Client: The target is profilin from Rhabditida: MSGWNAYIDNLMSSSDGIKKAAIIGYPDASVWAHSEGAALFNVIEPELKKFASLFDNINAVPSTGADLEGIHYIVPRIDENLIFGKKDKSGFFAAKTKSVILIAIYEGENAVGSEVRSAVEKLAEYLTDSGY

The starting minibinder is: MSAGEVRRAKRELRRMLPEVRRMKARNRRRARAGSAEGAEMYAYLINFENYFEYLIEDPWFDEHSNEIVQRVFRGLQQ

Predicted structure:
Amino acid sequence: MSGWNAYIDNLMSSSDGIKKAAIIGYPDASVWAHSEGAALFNVIEPELKKFASLFDNINAVPSTGADLEGIHYIVPRIDENLIFGKKDKSGFFAAKTKSVILIAIYEGENAVGSEVRSAVEKLAEYLTDSGY
Amino acid sequence: MSAGEVRRAKRELRRMLPEVRRMKARNRRRARAGSAEGAEMYAYLINFENYFEYLIEDPWFDEHSNEIVQRVFRGLQQ
């Protein structure tokens, strides 16, 4: 999947605050690509399947939060196909297309979060327009 | 939302926190006594307490944030 690794590289370069990124299939949560050091994304375990299923009923997600890499995040914001998770100074944005979920984990202040959201949404839009 | 509307909404969240914490403590006791319903509610309330605390300090708080948290809080009281 060398082409999918290029999208990971694009995400990782979009903001200095992005520390990890992954692309997983929806709904099966299969890992299509991930950044170096994101080893937990290599495992299709109950956590990743549970994470993907959050998009099945996104309005309920703020009530429960979300788990990634064994870390629990509150979910203070959602949109139709977007989940924002937060834990201390770390956070994630995850966006779903028809076929995949894009995940970027970042560290930094809220300005960094805005950069990460923009990068994830832009890639999601591009993949959607490409038929994914 | 105006800055004034945001400040008012955050004050309301601060007033709700003690109730959320009381519900959490009650459901922790229910869970320890073997209630599956209590355990489920306890997990939701841990998340909700953290969520309220985050939103109170969130500089990006807006009407959408407020609509979501108010809907979820009302559902917890039913």
């Amino acid at each position: 999947m060398s082409g999918w690794n290029a999208y990971i590289d694009n995400l990782m370069s979009s903001s200095d605050g992005i520390k990890k990124a992954a692309i997983i299939g929806y709904p099966d949560a299969s890992v299509w690509a991930h950044s170096e050091g994101a080893a937990l994304f290599n495992v299709i375990e109950p956590e990743l399947k549970k994470f993907a299923s959050l998009f099945d009923n996104i309005n309920a997600v703020p009530s429960t939060g979300a788990d990634l890499e064994g870390i629990h995040y509150i979910v203070p914001r959602i949109d139709e196909n977007l989940i924002f998770g937060k834990k201390d100074k770390s956070g994630f944005f995850a966006a779903k297309t028809k076929s995949v979920i894009l995940i970027a984990i970042y560290e930094g202040e809220n300005a960094v979060g805005s950069e990460v959201r923009s990068a994830v949404e832009k890639l999601a839009e591009y993949l959607t327009d490409s038929g994914y | 939302m105006s800055a004034g509307e945001v400040r008012r909404a955050k004050r309301e969240l601060r007033r709700m926190l003690p109730e959320v914490r009381r519900m959490k403590a009650r459901n922790r006791r229910r869970a320890r006594a073997g209630s599956a319903e209590g355990a489920e509610m306890y997990a939701y309330l841990i998340n909700f307490e953290n969520y309220f605390e985050y939103l109170i300090e969130d500089p990006w708080f807006d009407e959408h944030s407020n609509e979501i948290v108010q809907r979820v809080f009302r559902g917890l009281q039913q």

Consultant: All structures and binding effects here come from computed models of the complex, not from measurements.

Client: What does N50E, in the binder's second helix, do as a first step?

Consultant: It is predicted to strengthen binding and becomes the running best. The starting design has no reliable placement on profilin, whereas this variant settles with E50 against target I74. Glutamate's longer side chain may help it reach that nonpolar strand residue.

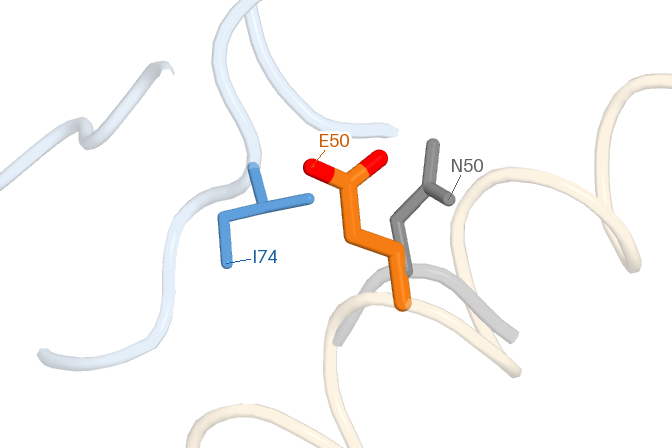
N50E beside target I74, with the old side chain gray, the new one orange and target residues blue. Throughout, dashed lines are the polar contacts of just the one model drawn; only those that persist from model to model count as bonds in the text.

Client: What about V72F, in the third helix?

Consultant: Predicted binding weakens, so valine stays. Binder V72 rests against target S63, and with phenylalanine the binder's placement becomes uncertain. The ring may be too bulky for that spot.

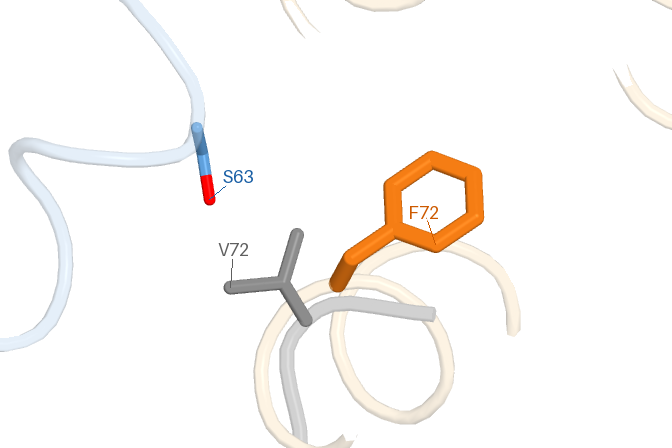
V72F laid onto the earlier design's pose, beside target S63.

Client: And N47R, in the second helix?

Consultant: It is predicted to weaken binding greatly and is dropped. Binder N47 hydrogen-bonds to target H72 and the backbone of target P62 and S63, while touching T64. With arginine, no dependable pose emerges. Asparagine's short amide both donates and accepts hydrogen bonds, an arrangement that a long, charged side chain probably cannot reproduce.

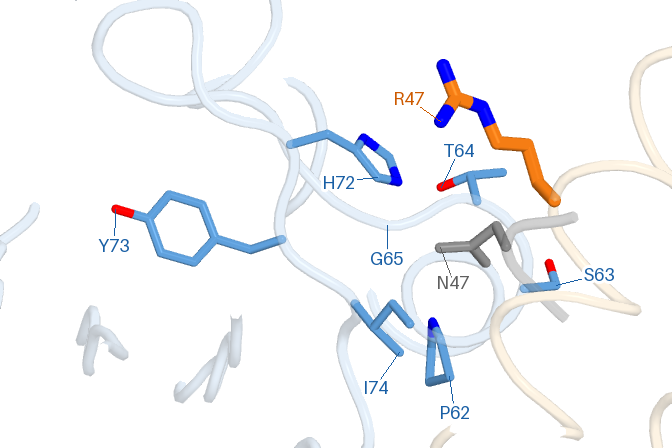
N47R among target P62, S63, T64 and H72.

Client: How does R71A, in the third helix, fare?

Consultant: Predicted binding is essentially unchanged, and the running best keeps arginine. Binder R71 only grazes target N59, so alanine seems to give up little by losing that contact. Elsewhere, binder F48 comes against target S63.

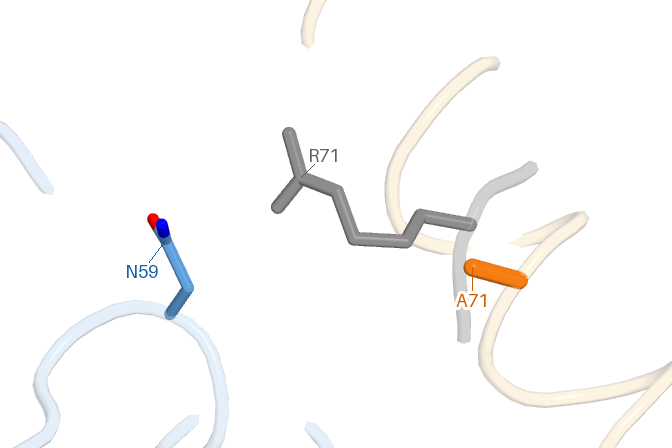
R71A near target N59.

Client: What happens with Y44T/Y54F, both in the second helix?

Consultant: The pair weakens predicted binding and is set aside. Binder Y44 lies against target S63 and T64, and binder Y54 against target I74, P76 and K86. The variant, missing a ring at one site and a hydroxyl at the other, cannot be placed reliably. Either loss could be responsible.

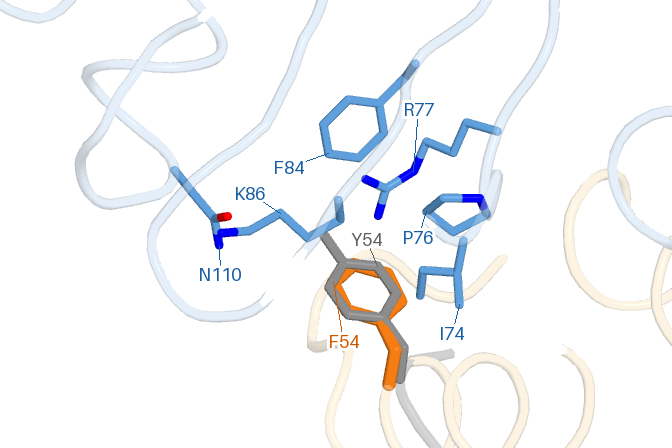
Y54F near target I74, P76 and K86.

Client: And Y54N alone?

Consultant: Modelled binding is much weaker, so tyrosine remains. The binder again lacks a trustworthy pose. A small polar amide probably cannot cover the surface that the ring spans across target I74, P76 and K86.

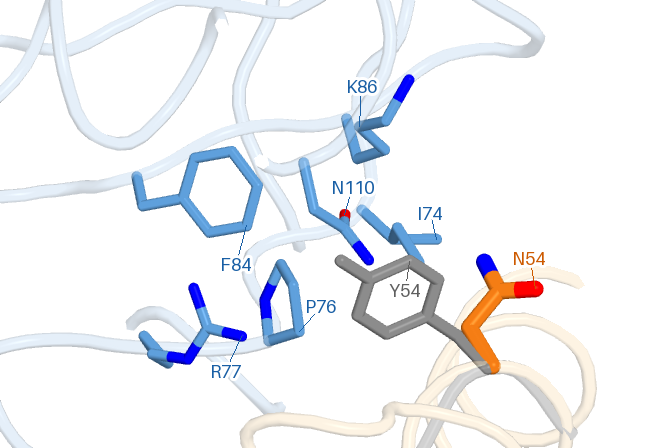
Y54N laid onto the earlier design's pose, near target I74, P76 and K86.

Client: What does Y51L do, in the same helix?

Consultant: It is predicted to strengthen binding greatly and joins N50E in the running best. Tyrosine touches target P62 and P76, while leucine sits against I74 and P76. Binder H64 gains contact with target R77 and binder R71 with target N59, though binder V72 leaves target S63. The more compact leucine may seat the helix better on this nonpolar patch.

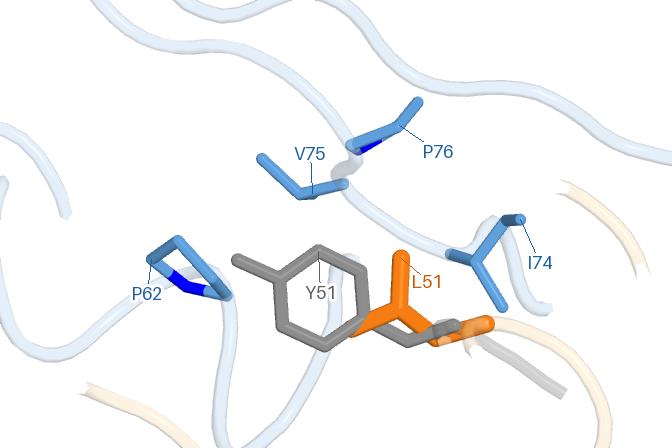
Y51L with target P62, I74 and P76.

Client: How about Y44R/D58K, in the second helix and the following loop?

Consultant: Binding is expected to weaken, so the pair is not kept. Binder Y44 touches target S63 and binder D58 brushes target N110, but neither replacement holds a steady contact. Binder W60 also shifts from target N110 to R77. This step cannot separate the two mutations.

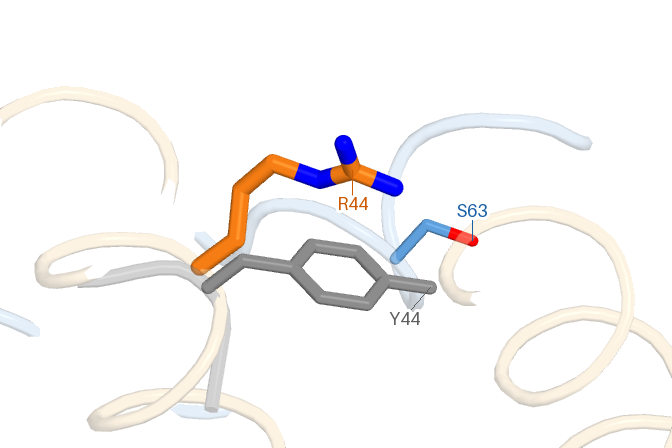
Y44R near target S63.

Client: And Y44R/W60D, which changes a different loop residue?

Consultant: This pair strengthens predicted binding, and both mutations carry forward. Binder R44 again has no steady partner, but binder D60 hydrogen-bonds to target N110, where tryptophan only leaned against it. Binder N47 also gains packing against target H72. A carboxylate suits an asparagine's amide, and since both pairs share Y44R, the choice of loop mutation appears to explain their difference. The effect of Y44R itself remains unknown.

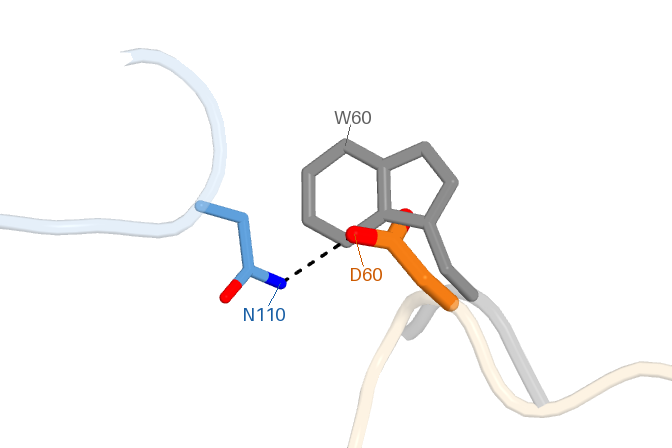
W60D beside target N110.

Client: What comes of D62E, also in that loop?

Consultant: A large weakening is predicted, so aspartate stays. Binder D62 forms a salt bridge with target R77, which glutamate hardly touches. Binder H64 loses its contact with target R77 and its hydrogen bond to the backbone of target I78. Binder N47 loses packing against target H72, though binder V72 regains target S63. The charge is the same, so the extra length probably disturbs the local geometry.

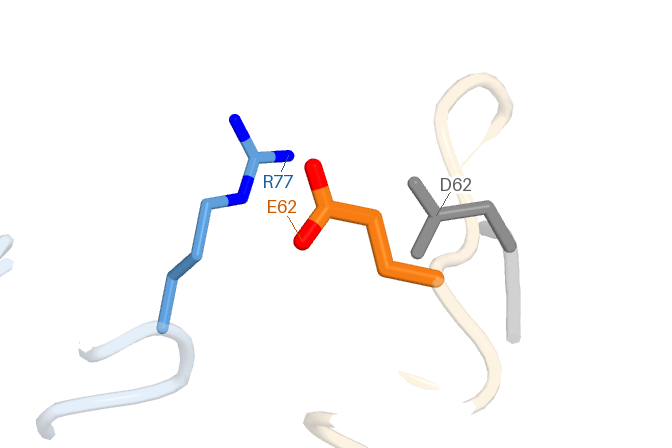
D62E beside target R77.

Client: What about F48V/I68L/Q70N, across the second and third helices?

Consultant: Together they are predicted to strengthen binding greatly, and all three enter the running best. Binder V48 keeps phenylalanine's contact with target S63. Binder L68 touches target P62 and P76, where isoleucine touched P62 and I78, and binder position 70 has no steady contact either way. Binder L51 adds target P62 and binder V72 adds target S63, while binder H64 lets go of target I78. The fit around the prolines may be closer, but no single mutation can take the credit.

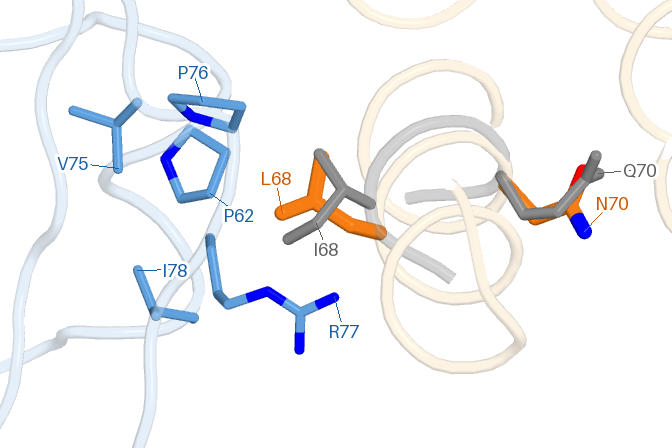
I68L/Q70N with target P62, P76 and I78.

Client: How does L51R fare?

Consultant: It weakens predicted binding, and leucine is retained. Arginine still touches target P62, I74 and P76, and adds hydrogen bonds to the backbone of target V75 and P76. Binder H64 and R71 gain hydrogen bonds too, but packing is lost between binder L68 and target P76, and between binder R71 and target N59. Placing a charge on this nonpolar patch may cost more than the new bonds repay.

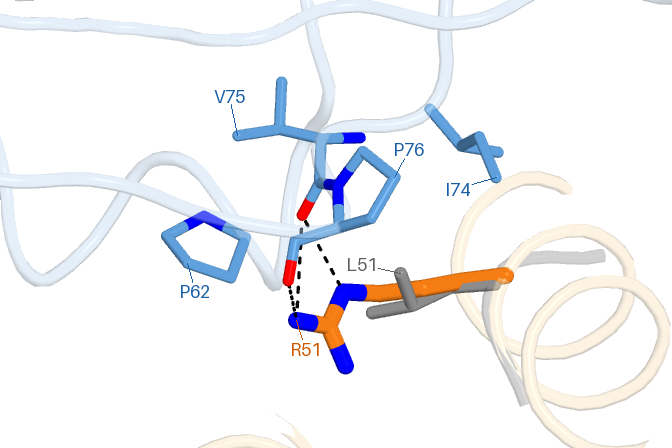
L51R with target P62, I74, V75 and P76.

Client: And L68M, in the third helix?

Consultant: Modelled binding holds about level, so leucine stays. Methionine keeps the contacts with target P62 and P76 and also reaches R77, without evident benefit. Either flexible, nonpolar side chain seems to serve.

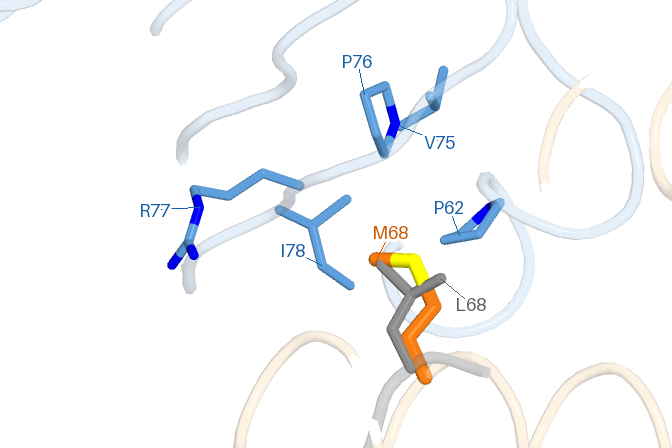
L68M with target P62, P76 and R77.

Client: What does N47M/D60S/L68F do?

Consultant: Predicted binding weakens sharply, and none is kept. The binder has no credible placement. Methionine cannot replace the hydrogen bonds of binder N47, which echoes the N47R step, but serine may also miss target N110 and phenylalanine may crowd the target's prolines.

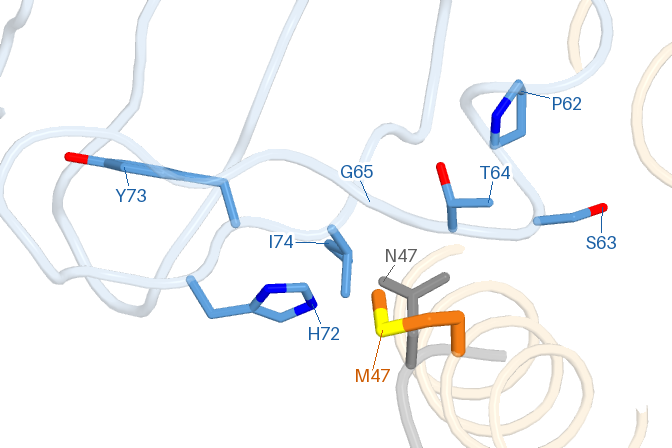
N47M among target P62, S63, T64 and H72.

Client: How about D62Q/H64Y, in the loop and third helix?

Consultant: There is little predicted change, and the running best stands. Binder Q62 gives up the salt bridge to target R77, while binder Y64 lies against that arginine and hydrogen-bonds to it, where histidine only skimmed it. One contact may compensate for the other.

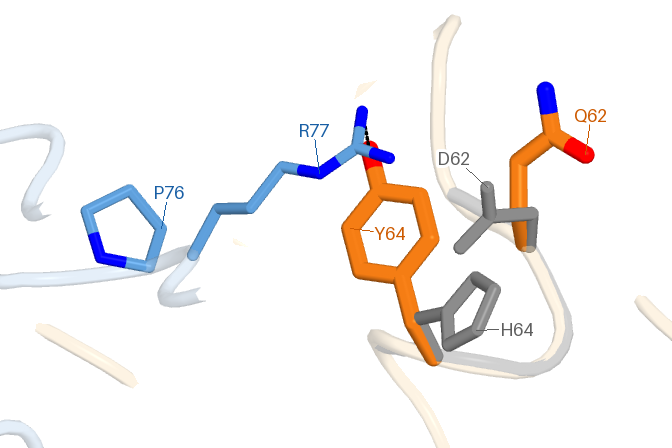
D62Q/H64Y near target P76 and R77.

Client: And E50T/L51G/D62T?

Consultant: The combination is expected to weaken binding and is left behind. Binder T50 still meets target I74. Binder G51 loses target P62 and P76 and scarcely reaches I74, and binder T62 loses the salt bridge to target R77. Both losses plausibly matter, and glycine can also destabilize a helix.

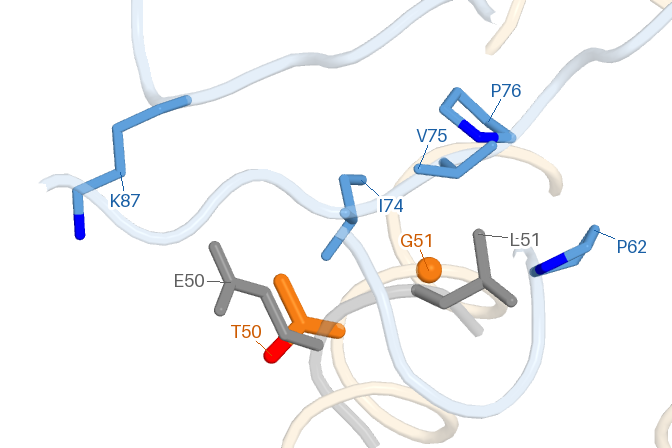
E50T/L51G with target P62, I74 and P76.

Client: What happens when L51Y restores the starting residue?

Consultant: Binding weakens in the prediction, so leucine remains. Both side chains touch target P62, I74 and P76, but with tyrosine, binder L68 moves from target P76 to I78, and binder H64 also engages target I78. The larger ring may shift how the helices sit, consistent with the Y51L step.

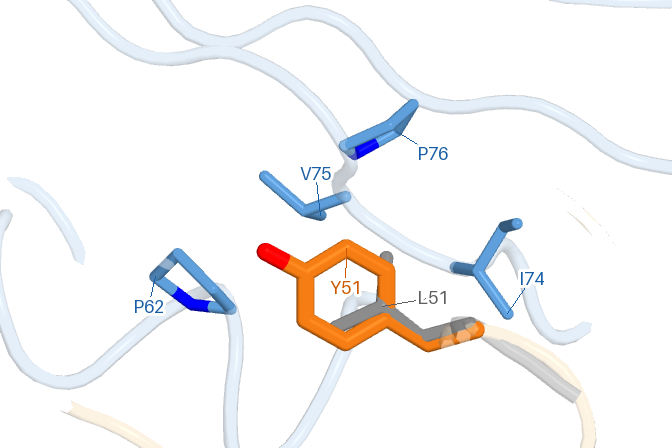
L51Y with target P62, I74 and P76.

Client: And R71Y, in the third helix?

Consultant: It leaves predicted binding about the same, and arginine is kept. Both residues lie against target N59. As with R71A, the side chain here seems to matter little.

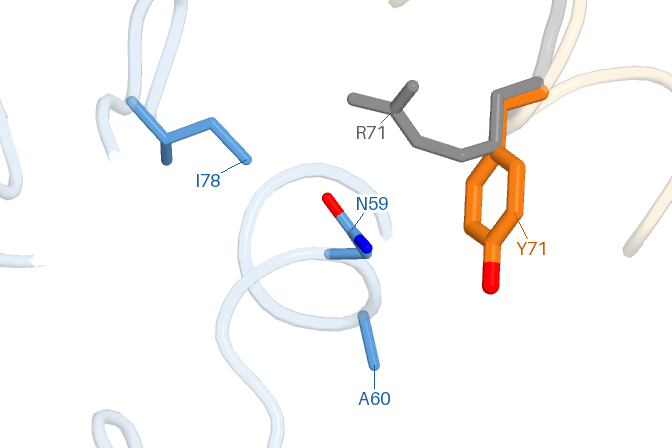
R71Y near target N59, A60 and I78.

Client: Which design is best overall?

Consultant: The one carrying Y44R/F48V/N50E/Y51L/W60D/I68L/Q70N. It has a confidently modelled interface and is predicted to bind far more strongly than the start. Its sequence is: MSAGEVRRAKRELRRMLPEVRRMKARNRRRARAGSAEGAEMYARLINVEELFEYLIEDPDFDEHSNELVNRVFRGLQQ

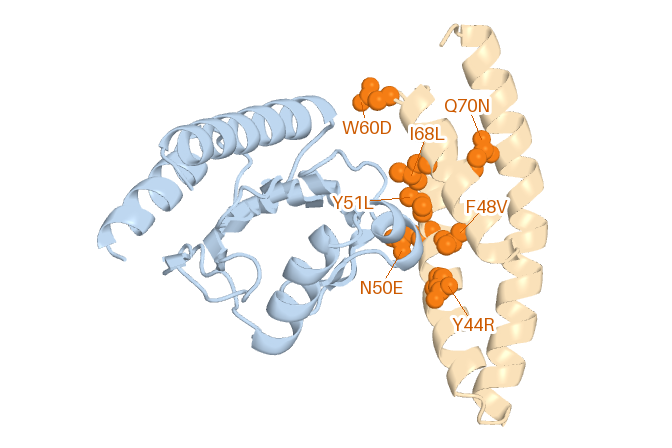
The whole final complex, with the target pale blue, the binder pale orange and side chains that differ from the start as orange spheres.

Client: What does this target want from a binder?

Consultant: The predictions favor nonpolar cover over target P62, I74 and P76. On the binder, that means leucine at 51, tyrosine at 54 and leucine or methionine at 68, with L55 against target P76 and E50 against target I74. The binder's compact V48 and V72 sit against target S63, which binder R44 also touches in the final model.

Around that patch, they favor short polar side chains. Binder N47 bonds to target H72 and the backbone of P62 and S63, binder D60 to target N110, and binder D62 to target R77, although D62Q/H64Y does about as well. Binder position 71 tolerates quite different residues.

They disfavor replacing binder N47 with a long side chain, shrinking Y54 to asparagine, lengthening D62 to glutamate, or placing phenylalanine at 72. At binder position 51, arginine and tyrosine both fall short of leucine even though they bring extra hydrogen bonds to the interface, so a well-fitted nonpolar side chain appears to count for more there.